Engineer: The target is a DUF4312 family protein from Lacrimispora, possibly just one domain of it: MTKPITEEMEMTLQIEGRGQTKEQALNAAFSNLKNEVGGTPLRIEPLDAEVLEADEIQYTERFLFLFFRRTRFEYFLRLRVRVRVVCIKMESIPFKRKTNKSIFR

The starting antibody Fv, numbered sequentially along each chain, is: VH: QVQLQQSGAELVKPGASVKLSCKASGYTFTDYSMNWVRQRPEQGLEWIGWIRPFRGSTQYNEKFKGKATLTTDTSSSTAYMQLSRLTSEDSAVYFCARMGFSYSLNYWGQGTLVTVSA VL: DIVMTQSPATLSVTPGDRVSLSCRASQSLENLLHWYQQKSHESPRLLIKYASRLLSGIPSRFSGSGSGSDFTLSINSVEPEDVGVYYCQNALETPITFGAGTKLELK

Here is the predicted structure of the unmutated complex.
Amino acid sequence: MTKPITEEMEMTLQIEGRGQTKEQALNAAFSNLKNEVGGTPLRIEPLDAEVLEADEIQYTERFLFLFFRRTRFEYFLRLRVRVRVVCIKMESIPFKRKTNKSIFR
Amino acid sequence: QVQLQQSGAELVKPGASVKLSCKASGYTFTDYSMNWVRQRPEQGLEWIGWIRPFRGSTQYNEKFKGKATLTTDTSSSTAYMQLSRLTSEDSAVYFCARMGFSYSLNYWGQGTLVTVSA
Amino acid sequence: DIVMTQSPATLSVTPGDRVSLSCRASQSLENLLHWYQQKSHESPRLLIKYASRLLSGIPSRFSGSGSGSDFTLSINSVEPEDVGVYYCQNALETPITFGAGTKLELK
């Protein structure tokens, strides 16, 4: 009987993002999830999310030769997320070595 | 490639201030927090704080509040740490380190030696 | 603040030995723990994230295990180049805290 080449695990990650809207900050945080999980994930299922930091940063933007001002907001979001990950175990793939003599012709 | 280049060694008198620099290259400076870590002789690592360059927000280890002040200059991709009212206990190597996710310190500068001597 | 306790303080080894370095946290970190290596006259280098995820470019003889409050860094066959100090880091919350380090040296 062959063994499955997948494995399942849970892990906790802290992710963060920023943007000009709350939604942009959230999307930016989650856009890095796959890369931070690493390896060869087939599926990443968020199970839980906890807000660690959520900031609305108010600042004054000056423009047109520094004579005009407007109020702007930037949002920062940091989350702790717990995920279930299904990965490929590369070492479990039974590659068979074969020599192709036709490349010598 | 990511590089953090720190300023040279400092020899200072007790009570003085020093401003250390950490110039970043090889990545978008405003995307990552810059951290500072102290290593005193024969001792381990102590986290001082971080700064987020995109609007200058900071978080400090409580033991370094009033001692350290973190700033950045985004036009030169440089982070700064000012240490004030130095004593001999502040003699150490000071590292800057870029923070990734989950408080991982994934790239480090070469360190700056600060020696406080009468 | 989360206290990180590393043992032993110093570990003297012969190349080829299998070694284990212990790190204990004063509260559960789940898997939020990182390991660093600092060689003489160098900056620390991140080795392992999330207790067990080996970074790209780190030799496969290094591995990490554990969760909760009890963690282990293992080297299954020590090389002379592995000499240095190994630190574990709380990655759960601020302030960021490190263990006092385990010095790995050759006999």
């Amino acid at each position: 009987m062959t063994k499955p080449i997948t494995e399942e695990m849970e892990m906790t990650l802290q992710i963060e993002g920023r943007g000009q809207t709350k939604e942009q900050a959230l999307n930016a945080a989650f856009s890095n999830l796959k890369n931070e999980v690493g390896g060869t994930p087939l599926r990443i299922e968020p199970l839980d999310a906890e807000v660690l930091e959520a900031d609305e940063i108010q600042y004054t933007e000056r423009f047109l030769f520094l004579f005009f001002r407007r109020t702007r907001f930037e949002y920062f979001l940091r989350l702790r997320v717990r995920v279930r990950v299904v990965c490929i175990k590369m070492e479990s793939i039974p590659f068979k070595r074969k020599t192709n003599k036709s490349i010598f012709r | 490639q990511v590089q953090l280049q720190q300023s040279g060694a400092e020899l200072v008198k007790p009570g003085a201030s020093v401003k250390l620099s950490c110039k970043a290259s090889g990545y978008t400076f405003t995307d990552y927090s810059m951290n500072w870590v102290r290593q005193r002789p024969e001792q381990g690592l102590e986290w001082i704080g971080w700064i987020r360059p995109f609007r200058g927000s900071t978080q400090y280890n409580e033991k370094f509040k009033g001692k350290a002040t973190l700033t950045t200059d985004t036009s030169s991709s440089t982070a700064y740490m000012q240490l004030s009212r130095l004593t001999s206990e502040d003699s150490a190597v000071y590292f800057c380190a870029r923070m990734g996710f989950s408080y991982s310190l994934n790239y480090w500068g070469q360190g700056t030696l600060v020696t406080v001597s009468a | 603040d989360i206290v990180m306790t590393q043992s032993p303080a110093t570990l003297s080894v012969t190349p080829g030995d299998r070694v284990s370095l212990s790190c204990r946290a004063s509260q559960s970190l789940e898997n939020l723990l990182h390991w660093y290596q600092q060689k003489s006259h160098e900056s620390p280098r991140l080795l392992i994230k999330y207790a067990s995820r080996l970074l790209s470019g780190i030799p496969s003889r290094f591995s990490g295990s554990g969760s909760g409050s009890d963690f282990t860094l293992s080297i299954n066959s020590v090389e002379p180049e592995d000499v240095g100090v190994y630190y574990c880091q709380n990655a759960l919350e601020t302030p960021i805290t490190f263990g006092a380090g385990t010095k790995l040296e050759l006999k």

Analyst: All structures and effects on binding here are computed predictions, with nothing measured.

Engineer: The first mutant is heavy-chain S102R, in CDR-H3. The serine hydrogen-bonds to the backbone of target Gln14 through both its backbone and its side chain. What happens?

Analyst: It comes out far behind the starting design in the prediction, with no reliable placement on the target. Serine lies right against a target strand, where arginine probably has too little room.

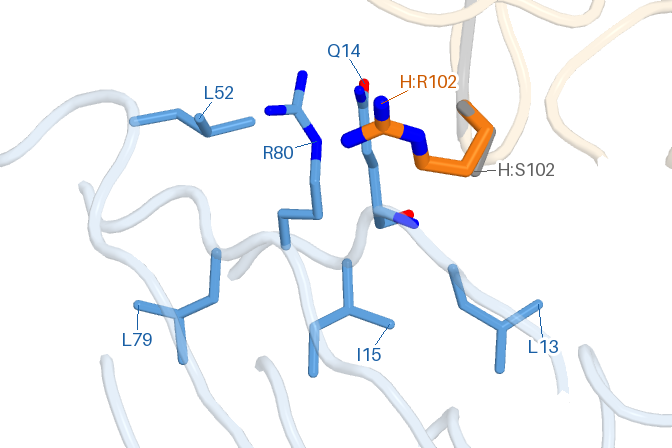
Heavy-chain S102R overlaid on the earlier pose near target Leu13, Gln14 and Ile15, with the old side chain gray, the new one orange and target residues blue. These views use one predicted model apiece and draw its polar contacts as dashes; only those that persist from model to model count as bonds in the text.

Engineer: What about heavy-chain R52N, in CDR-H2? The arginine forms a salt bridge with target Glu53 and rests on Phe76, close to the like charge of Arg78.

Analyst: The prediction puts it level with the incumbent, which remains the starting design. Asparagine makes no lasting contact, and heavy-chain Arg55 takes over the place by target Phe76 and Arg78. That compensation may explain the tie.

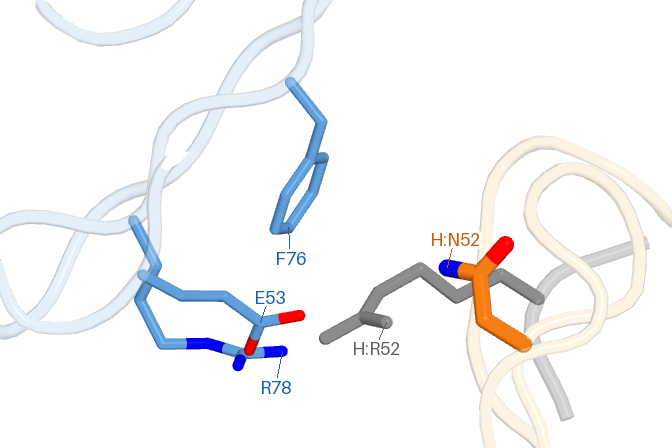
Heavy-chain R52N with target Glu53, Phe76 and Arg78.

Engineer: Light-chain K49L alters a framework lysine that forms a salt bridge with target Glu36. How does it fare?

Analyst: Far behind, and the model cannot settle on a binding position. Leucine offers neither charge nor a hydrogen-bond donor, so it probably leaves this helix glutamate short of a partner.

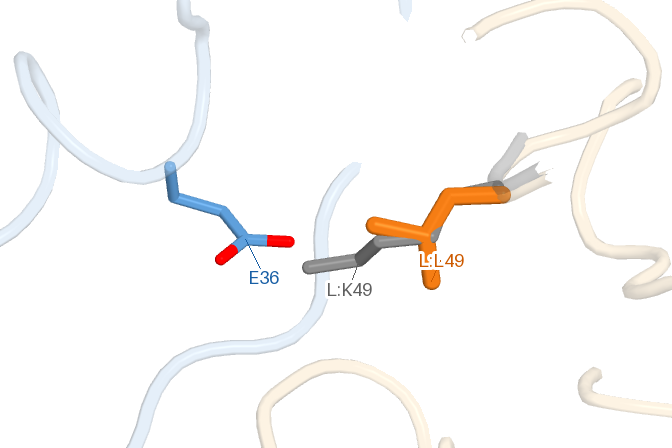
Light-chain K49L beside target Glu36.

Engineer: And heavy-chain D31G? That CDR-H1 aspartate has a salt bridge to target Arg18.

Analyst: This one comes out about even, so the aspartate stays. Glycine has no persistent contact with the target, which suggests that this charge pair contributes little.

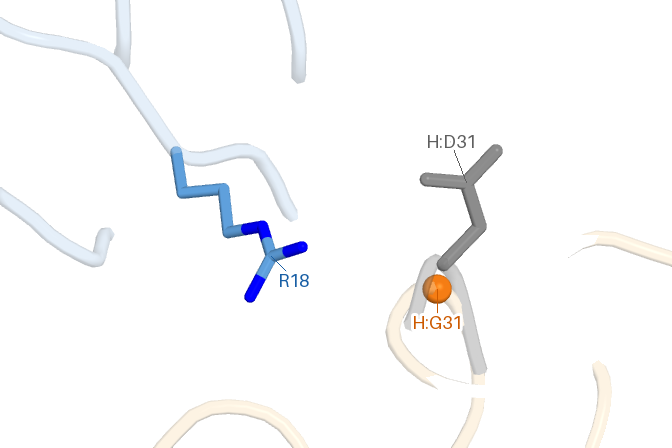
Heavy-chain D31G beside target Arg18.

Engineer: Heavy-chain S102D puts an acid in place of the serine bonded to target Gln14's backbone. What does that do?

Analyst: It drops the mutant far behind the incumbent, without a dependable pose. Aspartate is short, but its carboxylate cannot donate a hydrogen bond as a hydroxyl does, and nearby target Glu36 may repel it.

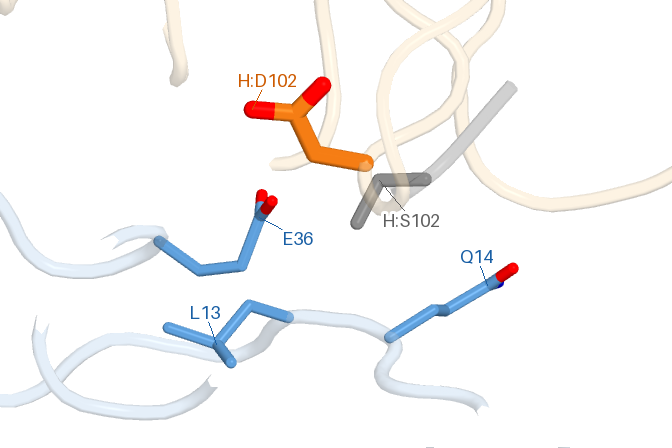
Heavy-chain S102D with target Leu13, Gln14 and Glu36.

Engineer: Next is light-chain E30T/L32W, in CDR-L1. Glu30 hydrogen-bonds to target Thr12, and Leu32 leans on the same threonine.

Analyst: The pair finishes far behind in the prediction, and its docking is uncertain. The shorter threonine might lose the hydrogen bond, or tryptophan might crowd the strand. Neither change is tested alone, so the cause stays open.

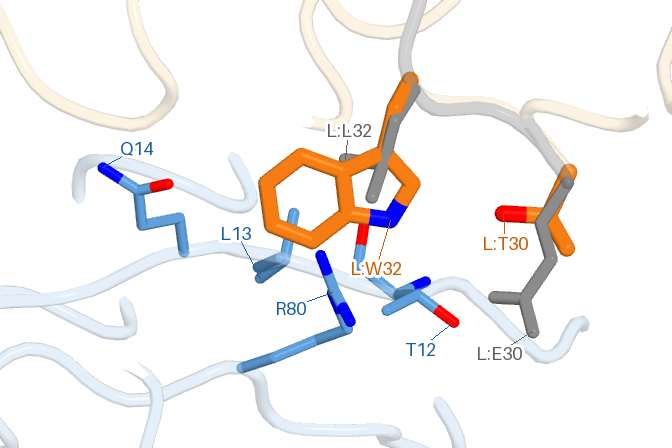
Light-chain E30T/L32W with target Thr12, Leu13, Gln14 and Arg80.

Engineer: Between them, light-chain Asn31 touches target Met11 and hydrogen-bonds to the backbone of Thr12. How does N31V compare?

Analyst: It comes out behind, with no trustworthy pose to inspect. Valine could suit the methionine, but its side chain cannot bond to a backbone, which is the likely cost.

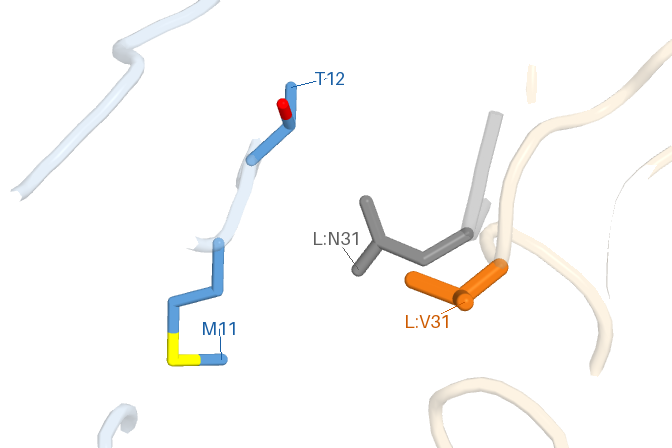
Light-chain N31V with target Met11 and Thr12.

Engineer: Now heavy-chain S102D together with light-chain A91T. The serine bonds to target Gln14, which the CDR-L3 alanine only grazes.

Analyst: The prediction leaves this mutant far behind and unable to dock convincingly. S102D does that alone, so we learn only that A91T does not rescue it.

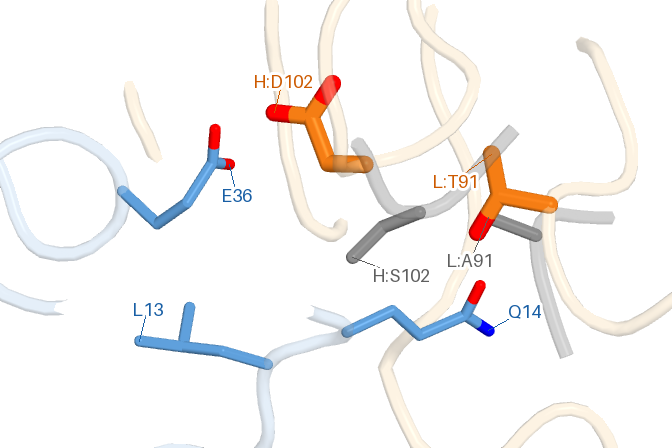
Heavy-chain S102D and light-chain A91T with target Leu13, Gln14 and Glu36.

Engineer: What of heavy-chain R55I/F101A? Arg55 in CDR-H2 lies against target Ile57, while Phe101 in CDR-H3 covers target Ile15, Glu16, Asn32 and Glu36.

Analyst: It comes out ahead and becomes the incumbent. Ile55 contacts target Ile57 and Tyr59, while Ala101 keeps only Glu36. Heavy-chain Thr30 gains a hydrogen bond to target Arg18, heavy-chain Arg52 gains a salt bridge to target Asp55 and leaves Arg78, and heavy-chain Phe54 trades target Arg18 for Tyr59.

Isoleucine plausibly suits its hydrophobic neighbors, and alanine may let CDR-H3 settle closer. The two changes arrive together, so neither can take the credit.

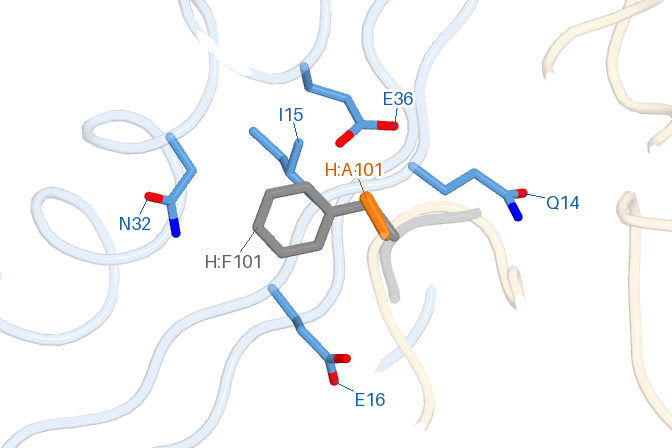
Heavy-chain F101A with target Gln14, Ile15, Glu16, Asn32 and Glu36.

Engineer: On that design, consider light-chain Y50W/L92V. Tyr50 in CDR-L2 sits against target Met11, Leu13 and Glu36 and hydrogen-bonds to the glutamate. Leu92 in CDR-L3 bonds through its backbone to target Arg80.

Analyst: That mutant lands far behind, with no well-defined complex predicted. Tryptophan adds bulk and removes the hydroxyl, while branched valine could disturb its loop. Either might be responsible.

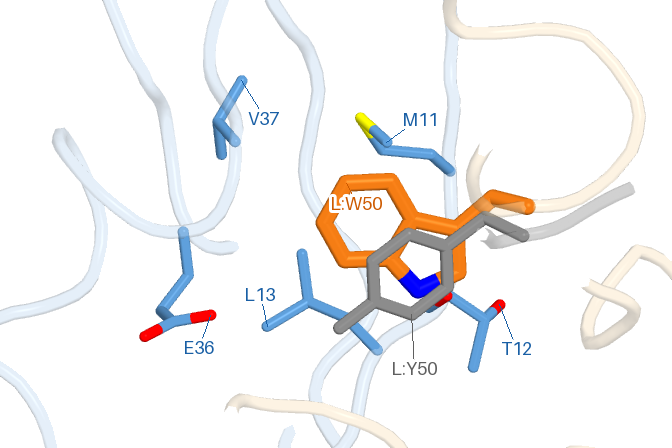
Light-chain Y50W with target Met11, Thr12, Leu13, Glu36 and Val37.

Engineer: With heavy-chain Ser102 still bonded to the backbone of target Gln14, what does S102Y give?

Analyst: A mutant far behind the incumbent, and no credible placement. Tyrosine keeps a hydroxyl, but at the end of a large ring that probably cannot fit against the strand.

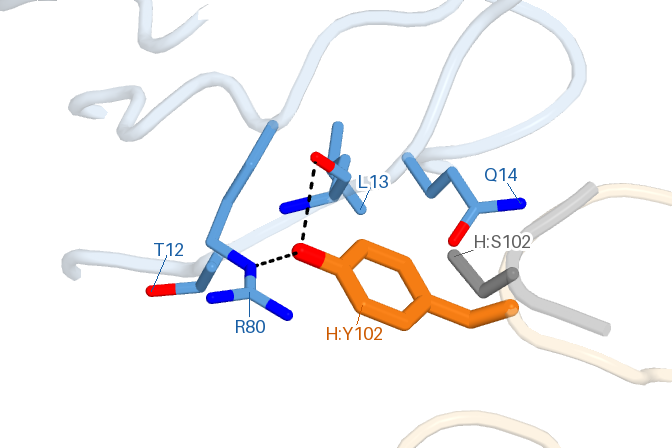
Heavy-chain S102Y with target Thr12, Leu13, Gln14 and Arg80.

Engineer: Heavy-chain Gly100, in CDR-H3, just brushes target Glu16. What about G100R?

Analyst: The prediction puts it ahead, and it is carried forward. Arginine lies against target Glu16, though without a salt bridge. Heavy-chain Phe54 moves from target Tyr59 and Glu74 to Arg18, Ile57 and Phe76, and heavy-chain Arg52 loses its bridge to target Asp55. A long, positive side chain probably suits this acidic area, although the rearrangement may also contribute.

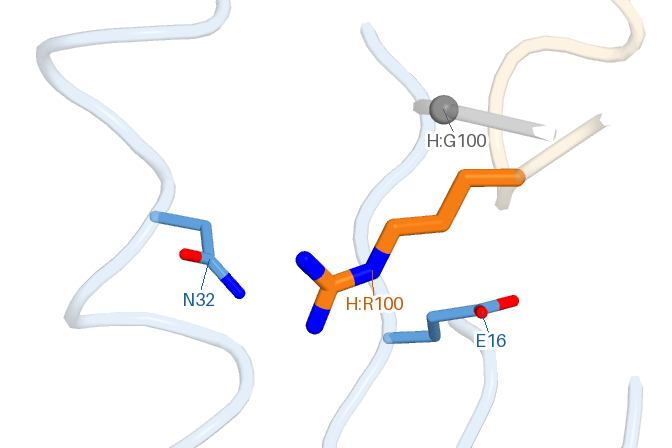
Heavy-chain G100R with target Glu16 and Asn32.

Engineer: Light-chain T94P changes a CDR-L3 threonine that has no regular contact with the target. Does it matter?

Analyst: It comes out roughly level, so the incumbent stands. Proline stays clear of the target too. Some contacts with target Gln14 pass from heavy-chain Ala101 to Ser102 and Tyr103, and Ala101 loses target Arg78. The contacts don't explain that distant shuffle.

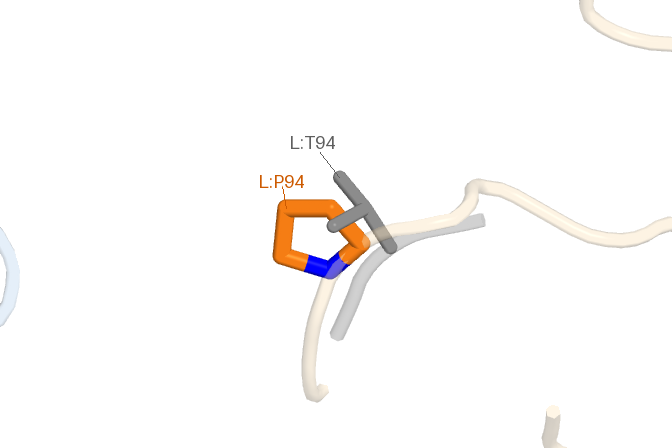
Light-chain T94P, with no target residue close enough to draw.

Engineer: In the incumbent, heavy-chain Ser102 only skims target Gln14 and Glu36. How does S102A do?

Analyst: It falls behind in the prediction. Alanine rests against target Gln14, while heavy-chain Phe54 slips off target Arg18, Ile57 and Phe76 toward Glu74, and heavy-chain Arg52 regains target Asp55. Alanine costs less than the larger replacements did, suggesting that small size matters most. The hydroxyl may help too, though serine's faint contacts here don't show how.

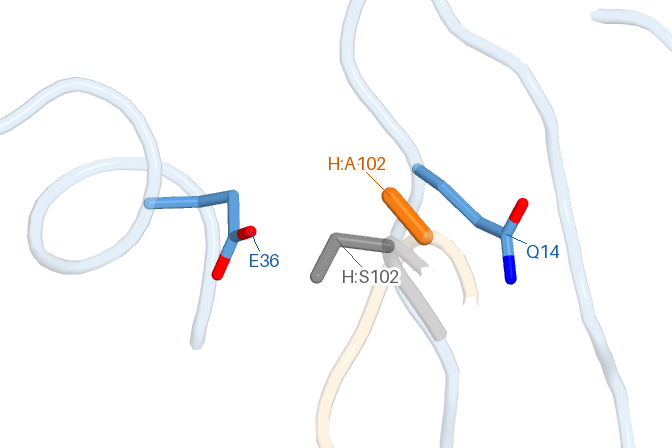
Heavy-chain S102A with target Gln14 and Glu36.

Engineer: And heavy-chain A101W? The alanine now hydrogen-bonds through its backbone to target Gln14 and Arg78, and nestles against both as well as Ile15 and Glu16.

Analyst: The mutant comes out behind. Tryptophan covers target Ile15, Glu16, Asn32 and Glu36, as phenylalanine once did, and hydrogen-bonds to Glu16. Heavy-chain Arg100 gains a salt bridge to target Glu36, and heavy-chain Ser102 touches target Gln14. But alanine's backbone bonds go, and light-chain Leu32, Tyr50 and Ala91 all lose target Gln14. A big ring seems to cost the close fit around that glutamine.

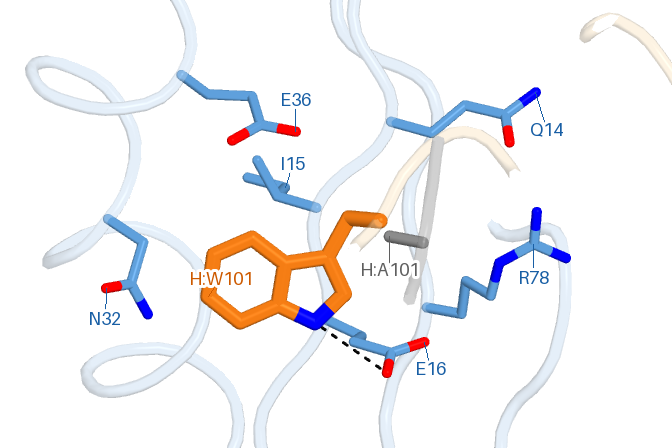
Heavy-chain A101W with target Gln14, Ile15, Glu16, Asn32, Glu36 and Arg78.

Engineer: Light-chain Arg53, in CDR-L2, hydrogen-bonds to the backbone of target Asn35 and Glu36 and touches Val37. What happens with R53I?

Analyst: It moves ahead in the prediction and becomes the incumbent. Isoleucine gives up those bonds and fits against target Met11 and Val37, a hydrophobic patch that probably suits it better. Target Glu36 now forms a salt bridge with heavy-chain Arg100, while light-chain Lys49 switches to the glutamate's backbone. Heavy-chain Ser102 gains a backbone bond to target Gln14, and heavy-chain Ala101 loses its packing with target Gln14 and Arg78.

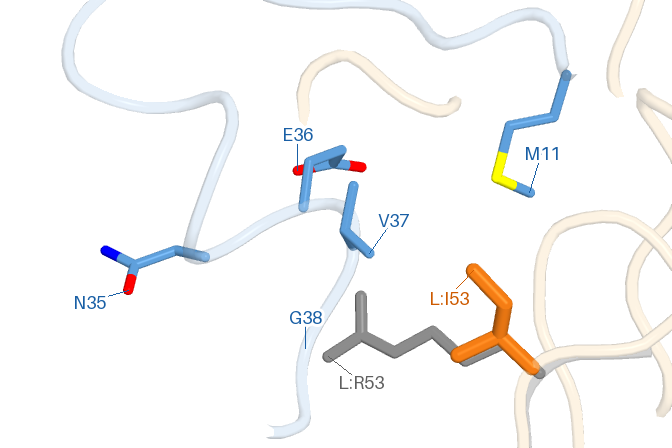
Light-chain R53I with target Met11, Asn35, Glu36, Val37 and Gly38.

Engineer: What about light-chain Y50F? The tyrosine contacts target Leu13 and Glu36, with hydrogen bonds to Glu36 and the backbone of Gln14.

Analyst: This comes out behind the incumbent. Phenylalanine lies against target Met11 and Leu13 but makes neither hydrogen bond. Heavy-chain Ala101 and Ser102 and light-chain Ala91 also lose their backbone bonds to target Gln14. The hydroxyl therefore appears to help organize the surrounding network.

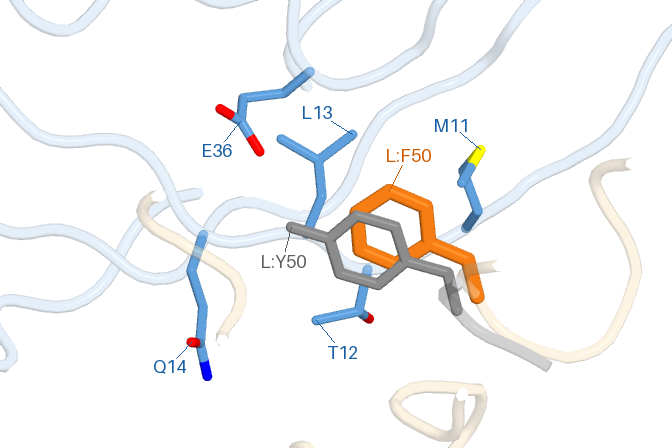
Light-chain Y50F with target Met11, Thr12, Leu13, Gln14 and Glu36.

Engineer: Which design is best overall?

Analyst: The one with heavy-chain R55I/G100R/F101A and light-chain R53I. It comes out far ahead of the start in the prediction, though the modelled interface is only moderately confident.

Its sequence is: VH: QVQLQQSGAELVKPGASVKLSCKASGYTFTDYSMNWVRQRPEQGLEWIGWIRPFIGSTQYNEKFKGKATLTTDTSSSTAYMQLSRLTSEDSAVYFCARMRASYSLNYWGQGTLVTVSA VL: DIVMTQSPATLSVTPGDRVSLSCRASQSLENLLHWYQQKSHESPRLLIKYASILLSGIPSRFSGSGSGSDFTLSINSVEPEDVGVYYCQNALETPITFGAGTKLELK

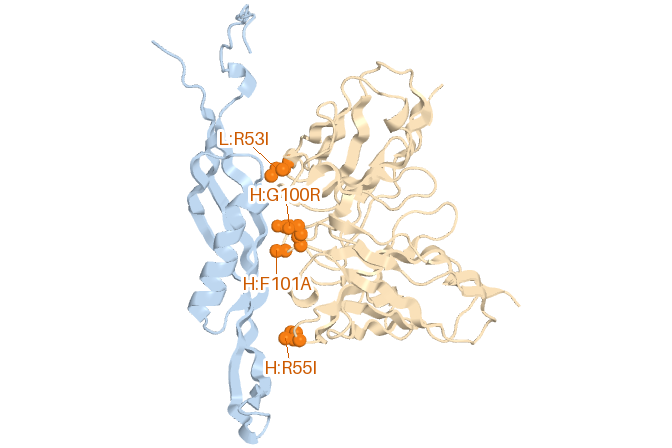
The whole final complex, with the target pale blue, the binder pale orange and side chains that differ from the start as orange spheres.

Engineer: So what does this target want from a binder?

Analyst: The predictions favor a close, hydrogen-bonded fit along the target strand from Met11 to Glu16, centered on Gln14. That means a small residue at heavy-chain 102, with serine the best of those tried, and alanine over tryptophan at heavy-chain 101. Light-chain Tyr50 links that strand to target Glu36, and light-chain Asn31 bonds to the backbone of target Thr12.

Around target Glu16 and Glu36, they favor positive side chains, namely heavy-chain Arg100 and light-chain Lys49. Hydrophobic patches seem to prefer hydrophobic partners: light-chain Ile53 for target Met11 and Val37 and, less certainly, heavy-chain Ile55 for target Ile57. The salt bridges of heavy-chain Asp31 and Arg52 each look dispensable, and light-chain 94 tolerates proline.

The changes to avoid are bulk or charge at heavy-chain 102, a large ring at heavy-chain 101, and removal of the polar groups at light-chain 31, 49 and 50.